# Fitting a helical minibinder to an XRE family regulator

A histidine stood out on the target's surface, offering both a ring to lie against and nitrogens for hydrogen bonding. The target was an XRE family transcriptional regulator from Bacillota, possibly just one domain of it, and its partner was a 94-residue minibinder. Nothing here was measured in a laboratory: both the structures and the effects on binding were computed.

Target sequence: MQDQLTDHLDQQLKSTSLENFSDYLKNLQQLPSLQDFFSVYIAKHDLKISQIIKNSGISQSYAHEILNGTKPHPSRDYLLALCLGAHMDLKTTQHALRIAQLGELYAKVPRDAAIMMHINNEKWNLIDINIFLEEHGLTVISLSKKIS

Starting binder sequence: NLSFDEKTENFDKYYKLKKPFLEEFDKLNDLLKSGKISPDDAMKEFKKIEKKYMKKKKSLPPMNQMMFERVMSIAKYILKISAEEQRKKIAANQ

In silico complex, binder last:
Amino acid sequence: MQDQLTDHLDQQLKSTSLENFSDYLKNLQQLPSLQDFFSVYIAKHDLKISQIIKNSGISQSYAHEILNGTKPHPSRDYLLALCLGAHMDLKTTQHALRIAQLGELYAKVPRDAAIMMHINNEKWNLIDINIFLEEHGLTVISLSKKIS
Amino acid sequence: NLSFDEKTENFDKYYKLKKPFLEEFDKLNDLLKSGKISPDDAMKEFKKIEKKYMKKKKSLPPMNQMMFERVMSIAKYILKISAEEQRKKIAANQ
């Protein structure tokens, strides 16, 4: 779903002149939000929201607000915790970050590489990841960051 | 005022109803992208699927009904893109 939309928009931008910008903007109104993305993923994988909340360590209140769209701009660490809690693979995690307009995980950043390695080895436990990060002098995934 | 347990249960019901919709959509979109169904027939089939789930979603709270309608609208947009791409392929082969 997301890959097809991205490819479509990329092709449109290659052929669309600047004078057609307003017409292009009409297509953006129909694009999935972060809430839509999680909604499709949860449904397709038969996940329970309670298990995602438990795995992510995010408060029930804030997790529901992200998932119902009332808090559409979670911090990068909150989004990463949700993705780990949902056992997302790397490609799916990168899509979530892109939709949220947050920096995708990048292999040249040591902290990001550690997270990517855990995901690629199917290691999603947030506590274990944070122990690994701390052991290597890397900033842990913090859930205390303020919401703005 | 719903408790967090009630909100969680409503979301779980919403996701359980959405899964068969998404499966029917994915199958239809795959048939269209592979050329096994015409663009016009695919759009007609989606209208049947949409009508079915507009009825089934009535069992959900109003907020989850609105969320479901948005997902169906996004699916319709994706199917239209696939239909346009397939029409171009058909035209190019003539």
């Amino acid at each position: 779903m997301q890959d097809q939309l991205t490819d479509h928009l990329d092709q449109q931008l290659k052929s669309t002149s600047l004078e057609n910008f307003s017409d292009y903007l009409k297509n953006l109104q129909q694009l999935p939000s972060l809430q839509d993305f999680f909604s499709v993923y949860i449904a397709k994988h038969d996940l329970k929201i309670s298990q995602i909340i438990k795995n992510s360590g995010i408060s029930q209140s804030y997790a529901h607000e992200i998932l119902n769209g009332t808090k559409p701009h979670p911090s990068r660490d909150y989004l990463l915790a949700l993705c780990l809690g949902a056992h997302m693979d790397l490609k799916t995690t990168q899509h979530a970050l892109r939709i949220a307009q947050l920096g995708e995980l990048y292999a040249k950043v040591p902290r990001d590489a550690a997270i990517m390695m855990h995901i690629n080895n199917e290691k999603w436990n947030l506590i274990d990841i944070n122990i690994f990060l701390e052991e290597h002098g890397l900033t842990v995934i913090s859930l205390s960051k303020k919401i703005s | 005022n719903l408790s967090f347990d009630e909100k969680t249960e409503n979301f779980d019901k919403y996701y359980k109803l959405k899964k068969p919709f998404l499966e029917e959509f994915d199958k239809l979109n795959d048939l269209l992208k592979s050329g096994k169904i015409s663009p016009d027939d695919a759009m007609k089939e989606f209208k049947k699927i949409e009508k079915k789930y507009m009825k089934k979603k009535k069992s959900l709270p109003p907020m989850n009904q609105m969320m479901f309608e948005r997902v169906m609208s996004i699916a319709k947009y994706i199917l239209k893109i696939s239909a346009e791409e397939q029409r171009k392929k058909i035209a190019a082969n003539q």

The binder met the target with two helices. Helix 1 ran from that histidine, H64, past target I49 and S39 to K44 and Q4. Helix 3 lay mainly against the target's N-terminal residues and its stretch from Q30 to D36. Each new design was made from the best one so far, the working design, and compared with it. All substitutions were in the binder.

## 1. F4T

We began near the tip of helix 1, where binder F4 rested against target Q60, S61 and H64. Replacing it with threonine left predicted binding about the same, and the starting sequence remained the working design.

T4 touched only Q60, forming a hydrogen bond through the backbone. Nearby, binder D5 and T8 gained hydrogen bonds to Q60, and binder K7 settled against H64. These contacts may have made up for the missing ring.

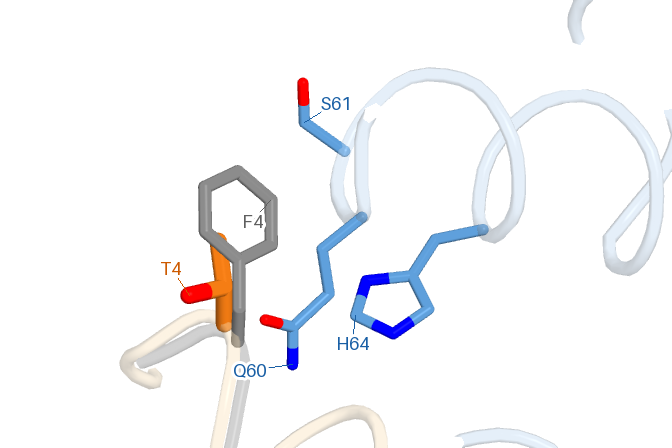
F4T beside target Q60, S61 and H64, with the old side chain in gray, the new one in orange and target residues in blue. The close-ups each come from a single predicted structure, whose polar contacts are dashed; the discussion ignores those that don't recur across predictions.

## 2. F11Y, D12W and Y77V

Binder F11 sat among target I49, H64 and N68, while its neighbor D12 hydrogen-bonded to the backbone of I49. On helix 3, Y77 leaned on target L5 and Q30. Changing all three brought a large predicted loss, and the design was dropped.

The binder could no longer be placed reliably. An added hydroxyl in a snug spot, a bulky ring replacing a hydrogen-bond acceptor, or a much smaller side chain at position 77 could each have been responsible.

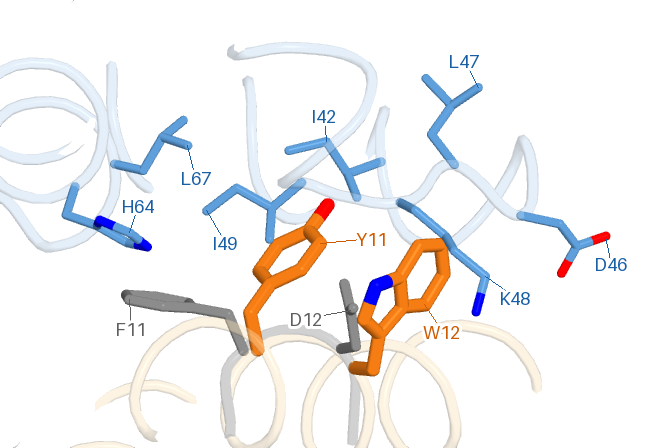
F11Y and D12W, laid onto the earlier design's pose, near target K48, I49, H64 and L67.

## 3. Y14F

Binder Y14, on helix 1, made a hydrogen bond to target S39, and phenylalanine removed just its hydroxyl. This substitution was predicted to weaken binding, so tyrosine stayed.

F14 hardly reached S39. Contact with target I49 also passed from binder T8 to Y15. The hydroxyl probably gave this ring its reach to the small, polar serine.

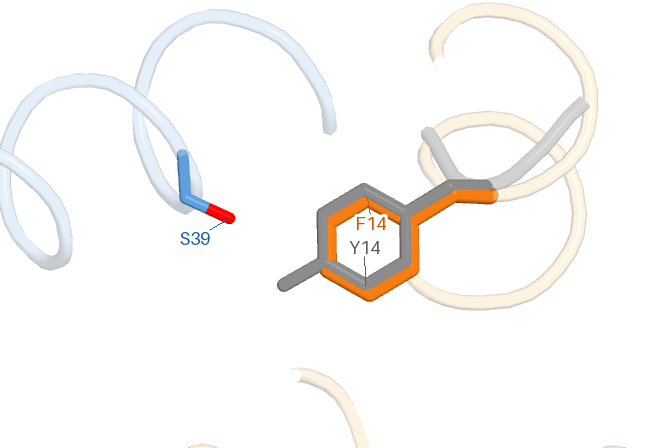
Y14F next to target S39.

## 4. I74T

On helix 3, binder I74 lay against target P32 and D36. With threonine in its place, the modelled interface deteriorated, and we kept isoleucine.

T74 still touched P32 and gained a hydrogen bond to the backbone of Q30, but it lost D36. Binder Y14 also traded its hydrogen bond to S39 for simple contact. The new polar bond apparently did not repay the loss of nonpolar bulk beside the proline.

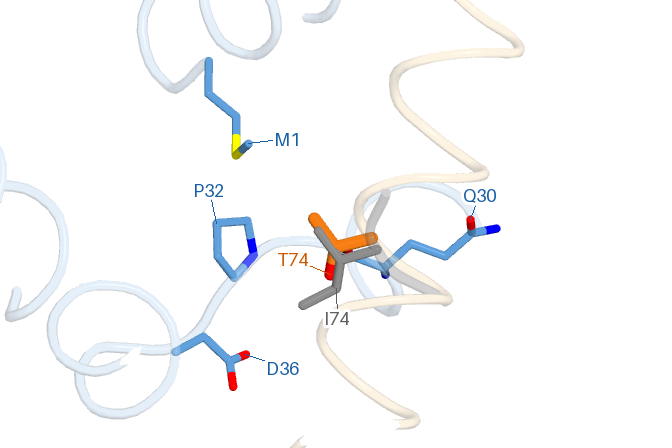
I74T with target M1, Q30, P32 and D36.

## 5. F4I

Back at binder F4, with its contacts to target Q60, S61 and H64, the replacement was isoleucine. There was no clear predicted gain or loss, and the working design stood.

I4 touched Q60 alone, and binder Y15 again took over from T8 against I49. Both a polar and a nonpolar side chain had now stood in for the ring, suggesting that it contributed little that was unique.

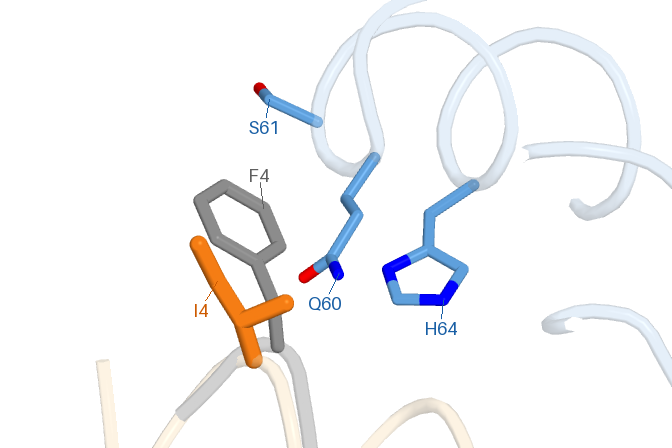
F4I beside target Q60, S61 and H64.

## 6. I74Y

Binder I74, the contact for target P32 and D36, was next changed to tyrosine. This was predicted to weaken binding greatly, and it was not kept.

No dependable bound arrangement emerged, so we had no new contacts to inspect. A long, rigid ring may simply have been too much for the space. Taken with the threonine result, this pointed to a site suited to a medium-sized nonpolar side chain.

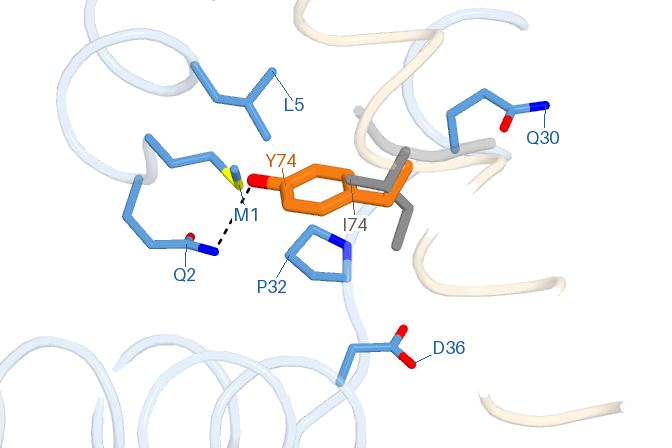
I74Y among target M1, L5, Q30, P32 and D36.

## 7. D12E

Binder D12 hydrogen-bonded to the backbone of target I49, and glutamate lengthened it by one carbon. The modelled interface was about as good as before, so aspartate remained.

E12 preserved the bond and also lay against target K48, while binder Y15 picked up I49. Either acid evidently could present an acceptor to that backbone, and the extra contacts brought no clear benefit.

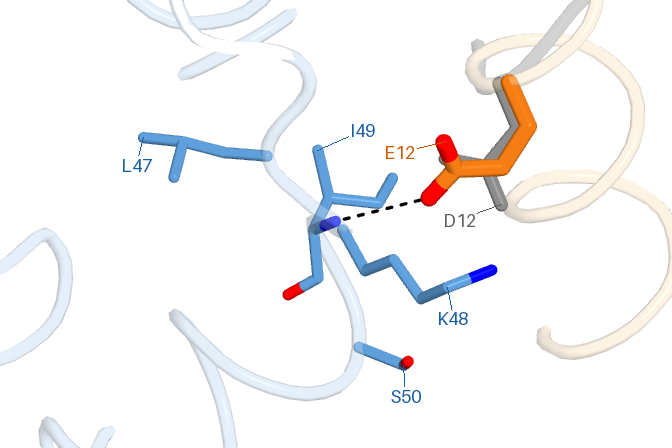
D12E near target L47, K48, I49 and S50.

## 8. F4D, T8D and S82A

Binder F4 covered target Q60, S61 and H64. One turn along, T8 touched I49 and S50 and hydrogen-bonded to H64, while on helix 3, S82 hydrogen-bonded to target Q4. Together, the three substitutions were predicted to strengthen binding greatly, and this became the working design.

D8 hydrogen-bonded to both Q60 and H64 while staying against I49. D4 touched Q60 and H64, with a backbone hydrogen bond to Q60, and A82 scarcely met Q4. Binder D5 bonded to Q60, K7 lay against H64, and Y14 kept contact with S39 without its hydrogen bond.

A carboxylate suits the hydrogen-bond donors of glutamine and histidine, and acids near a helix's N-terminus can also stabilize it. But a similar network had appeared with F4T without a gain, so the contacts were an incomplete explanation. No single substitution could take the credit.

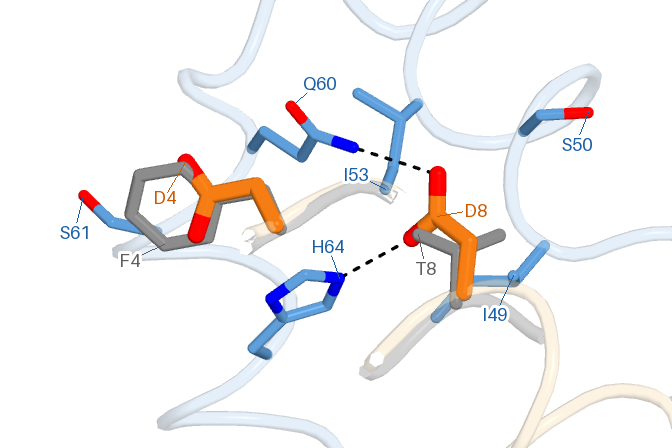
T8D and F4D with target I49, S50, Q60, S61 and H64.

## 9. S3T

Binder S3, in the loop before helix 1, had no lasting contact with the target. Threonine left predicted binding essentially unchanged and was not adopted.

T3 made no steady contact either. Both side chains can cap the start of a helix, which may be why they were interchangeable.

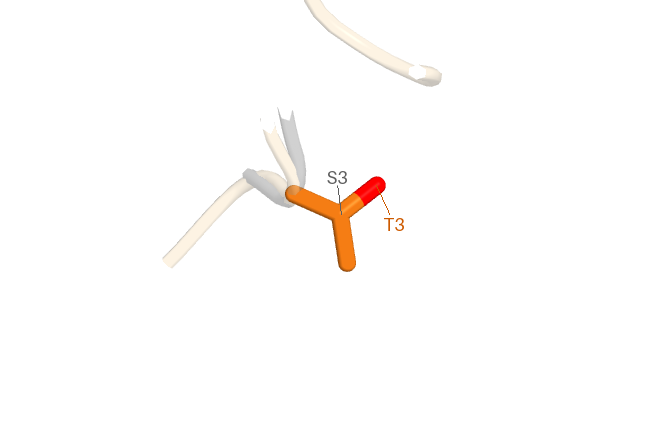
S3T, with no target residue close enough to be drawn.

## 10. K7A, K19N and Y77Q

Binder K7 lay against target H64, K19 touched A43 and formed a salt bridge with D46, and Y77 rested on L5 and Q30. With these three replaced, the modelled interface deteriorated sharply, and the working design was retained.

The binder's position became uncertain. Alanine lacked lysine's reach, asparagine its charge, and glutamine the broad face of tyrosine. Several separate footholds may have gone at once, though we could not tell which mattered most.

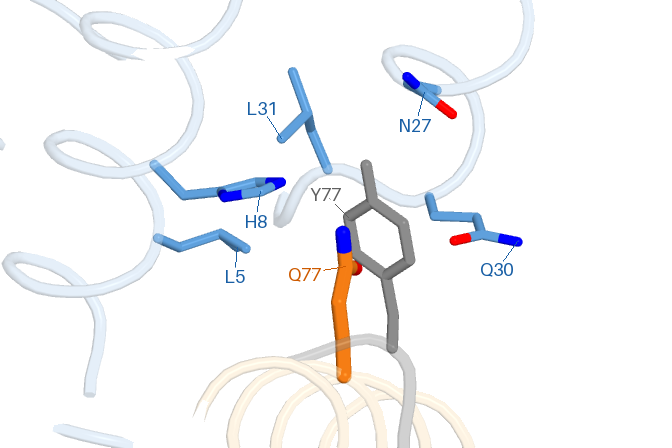
Y77Q near target L5, H8, N27, Q30 and L31.

## 11. S59A

Binder S59 sat in helix 2 and did not regularly touch the target. Alanine made no appreciable difference to predicted binding, so serine stayed.

A59 likewise remained clear of the target. Alanine generally favors helices, but any such benefit did not show here.

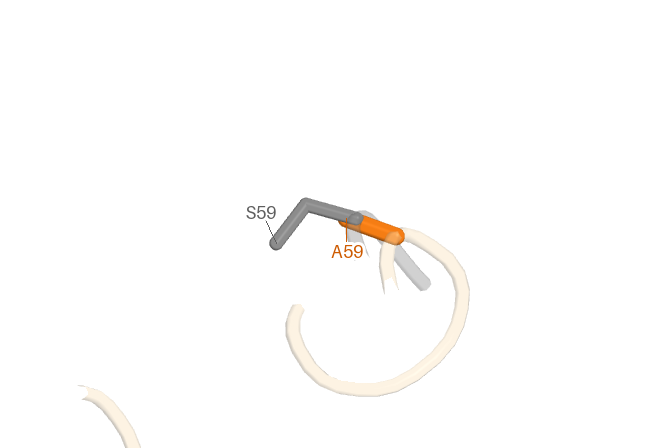
S59A, with no target residue near enough to appear.

## 12. D4N, K19M and I81V

Binder D4 touched target Q60 and H64, with a backbone bond to Q60. K19 lay on A43 and paired with D46, and I81, on helix 3, met H8. This set of substitutions produced a large predicted loss and was discarded.

Again there was no trustworthy complex to examine. Methionine kept roughly the length of lysine but could not form its salt bridge, and valine offered H8 less surface. Position 4 had tolerated uncharged residues before, making D4N a less obvious suspect, but the causes could not be separated.

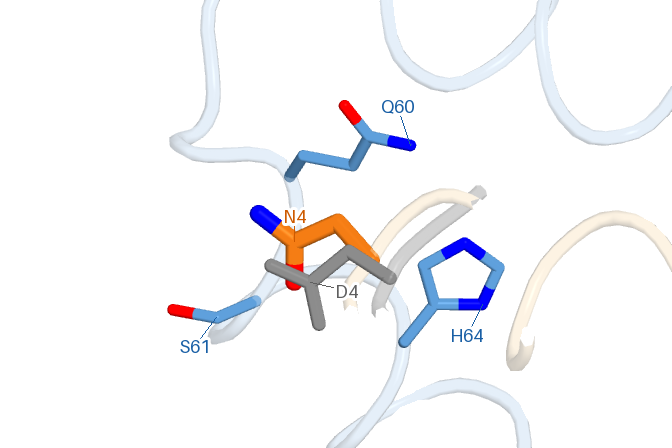
D4N beside target Q60, S61 and H64.

## 13. A75Y

Binder A75, on helix 3, made no consistent contact with the target. Tyrosine there was predicted to strengthen binding, and it entered the working design.

Y75 reached target M1 and V40. Binder I74 added contact with L31, while binder F25 lost its contact with M1. The ring probably covered nonpolar surface that alanine was too short to reach. Notice that the same amino acid had fared very differently one position earlier, where isoleucine already met the target.

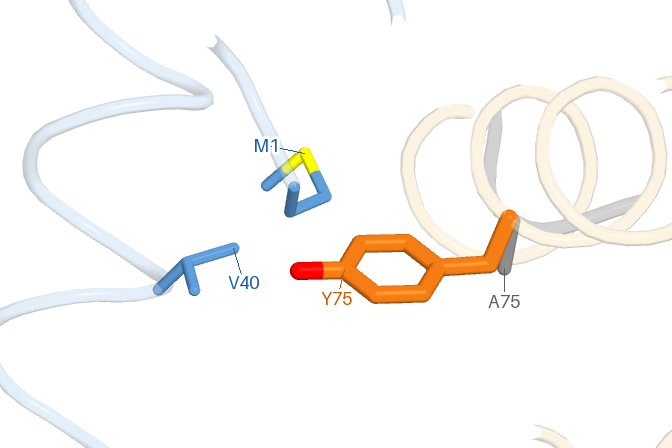
A75Y with target M1 and V40.

## 14. K7A, Y15E and I78K

Binder K7 touched target H64, Y15 spread over S39, I42 and A43, and I78 nestled against M1 and L5. The three replacements were predicted to weaken binding severely, and none was carried forward.

The model gave no reliable placement. Two substitutions put charges against largely nonpolar patches, where shedding water would be costly. That was a plausible cause, although K7A had also been part of design 10 and could not be excluded.

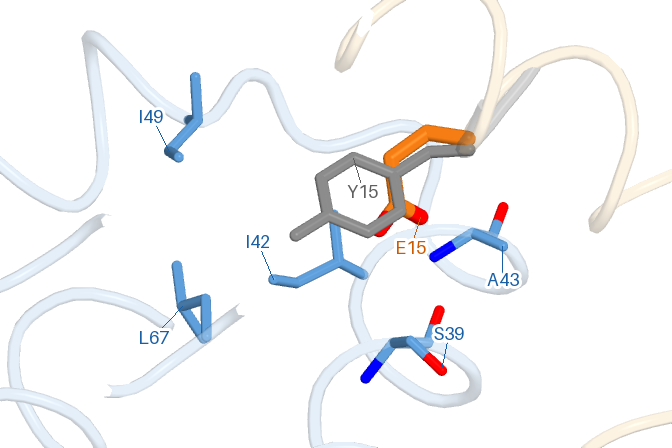
Y15E, laid onto the earlier design's pose, near target S39, I42, A43, I49 and L67.

## 15. K18L

In the middle of helix 1, binder K18 lay against target S39 and A43. With leucine, the modelled interface improved, and this became the working design.

L18 touched the same residues, and binder Y14 recovered its hydrogen bond to S39. Lysine had formed no salt bridge with the target here, so leucine likely supplied similar packing without the cost of partly burying a charge.

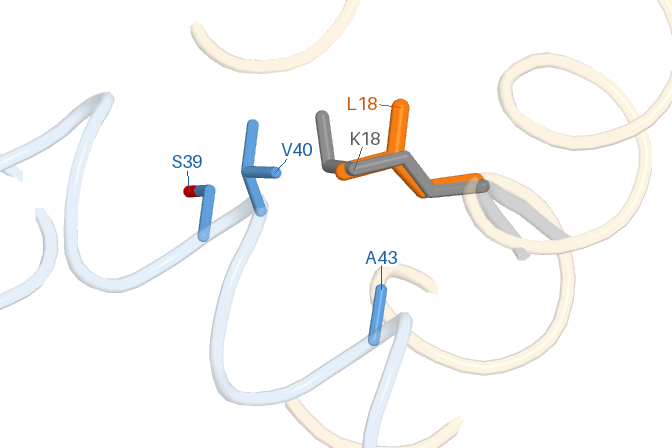
K18L beside target S39, V40 and A43.

## 16. D4L, K27E and Y75K

Binder D4 touched target Q60 and H64, K27 on helix 1 had no stable target contact, and Y75 by now rested on V40 alone. The combination left predicted binding roughly level, so the working design was unchanged.

L4 met Q60, S61 and H64 and made a backbone bond to Q60. E27 stayed out of contact, and K75 only grazed V40. Binder N29 bonded to Q4 and R70 reached Q30, while Y77 shifted from N27 and Q30 to Q29, and I78 lost L5. Gains and losses may have cancelled, but neither D4 nor Y75 appeared indispensable.

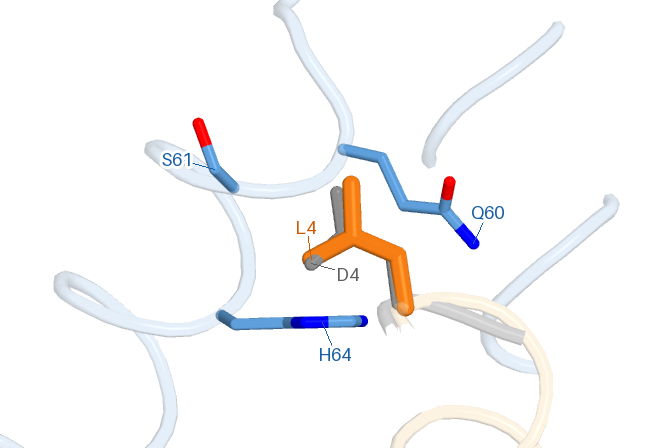
D4L next to target Q60, S61 and H64.

## What this target wants from a binder

The best design overall was design 15, carrying F4D, T8D, K18L, A75Y and S82A. It showed a large predicted gain over the start, with a confidently modelled interface.

Final binder sequence: NLSDDEKDENFDKYYKLLKPFLEEFDKLNDLLKSGKISPDDAMKEFKKIEKKYMKKKKSLPPMNQMMFERVMSIYKYILKIAAEEQRKKIAANQ

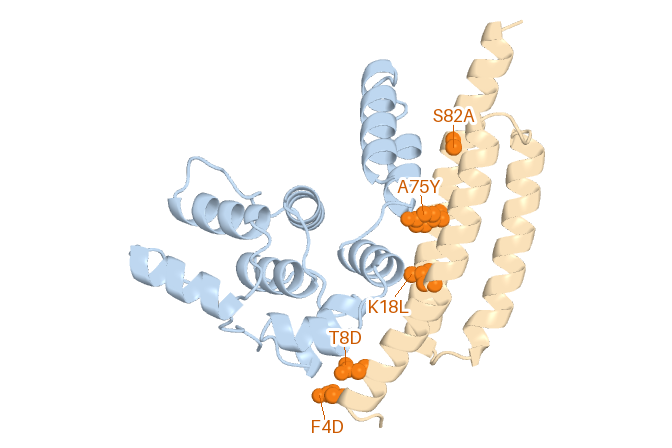
The whole final complex, with the target in pale blue, the binder in pale orange and side chains that differ from the start as orange spheres.

The predictions favored polar partners for target Q60 and H64, supplied by binder D5 and D8, although D8 was only tested alongside other substitutions. They accepted varied side chains at binder position 4 and either acid at 12, facing the backbone of I49. Around target S39 and A43, they preferred tyrosine to phenylalanine at 14 and leucine to lysine at 18. On helix 3, they favored isoleucine at 74 against P32, and tyrosine over alanine at 75, reaching V40.

The modelled interface also rested on binder F11 against I49 and H64, Y15 against I42 and A43, and Y77, I78 and I81 against the target's N-terminal region. Salt bridges joined binder K19, D26 and R70 to target D46, K44 and D36, respectively. None of these binder residues was varied alone, so their individual importance remained uncertain.

The predictions argued most directly against a small polar residue or a bulky ring at 74, and against removing the hydroxyl at 14. More tentatively, they discouraged charges at 15 and 78, losing the positive charge at 19, and giving up the ring at 77.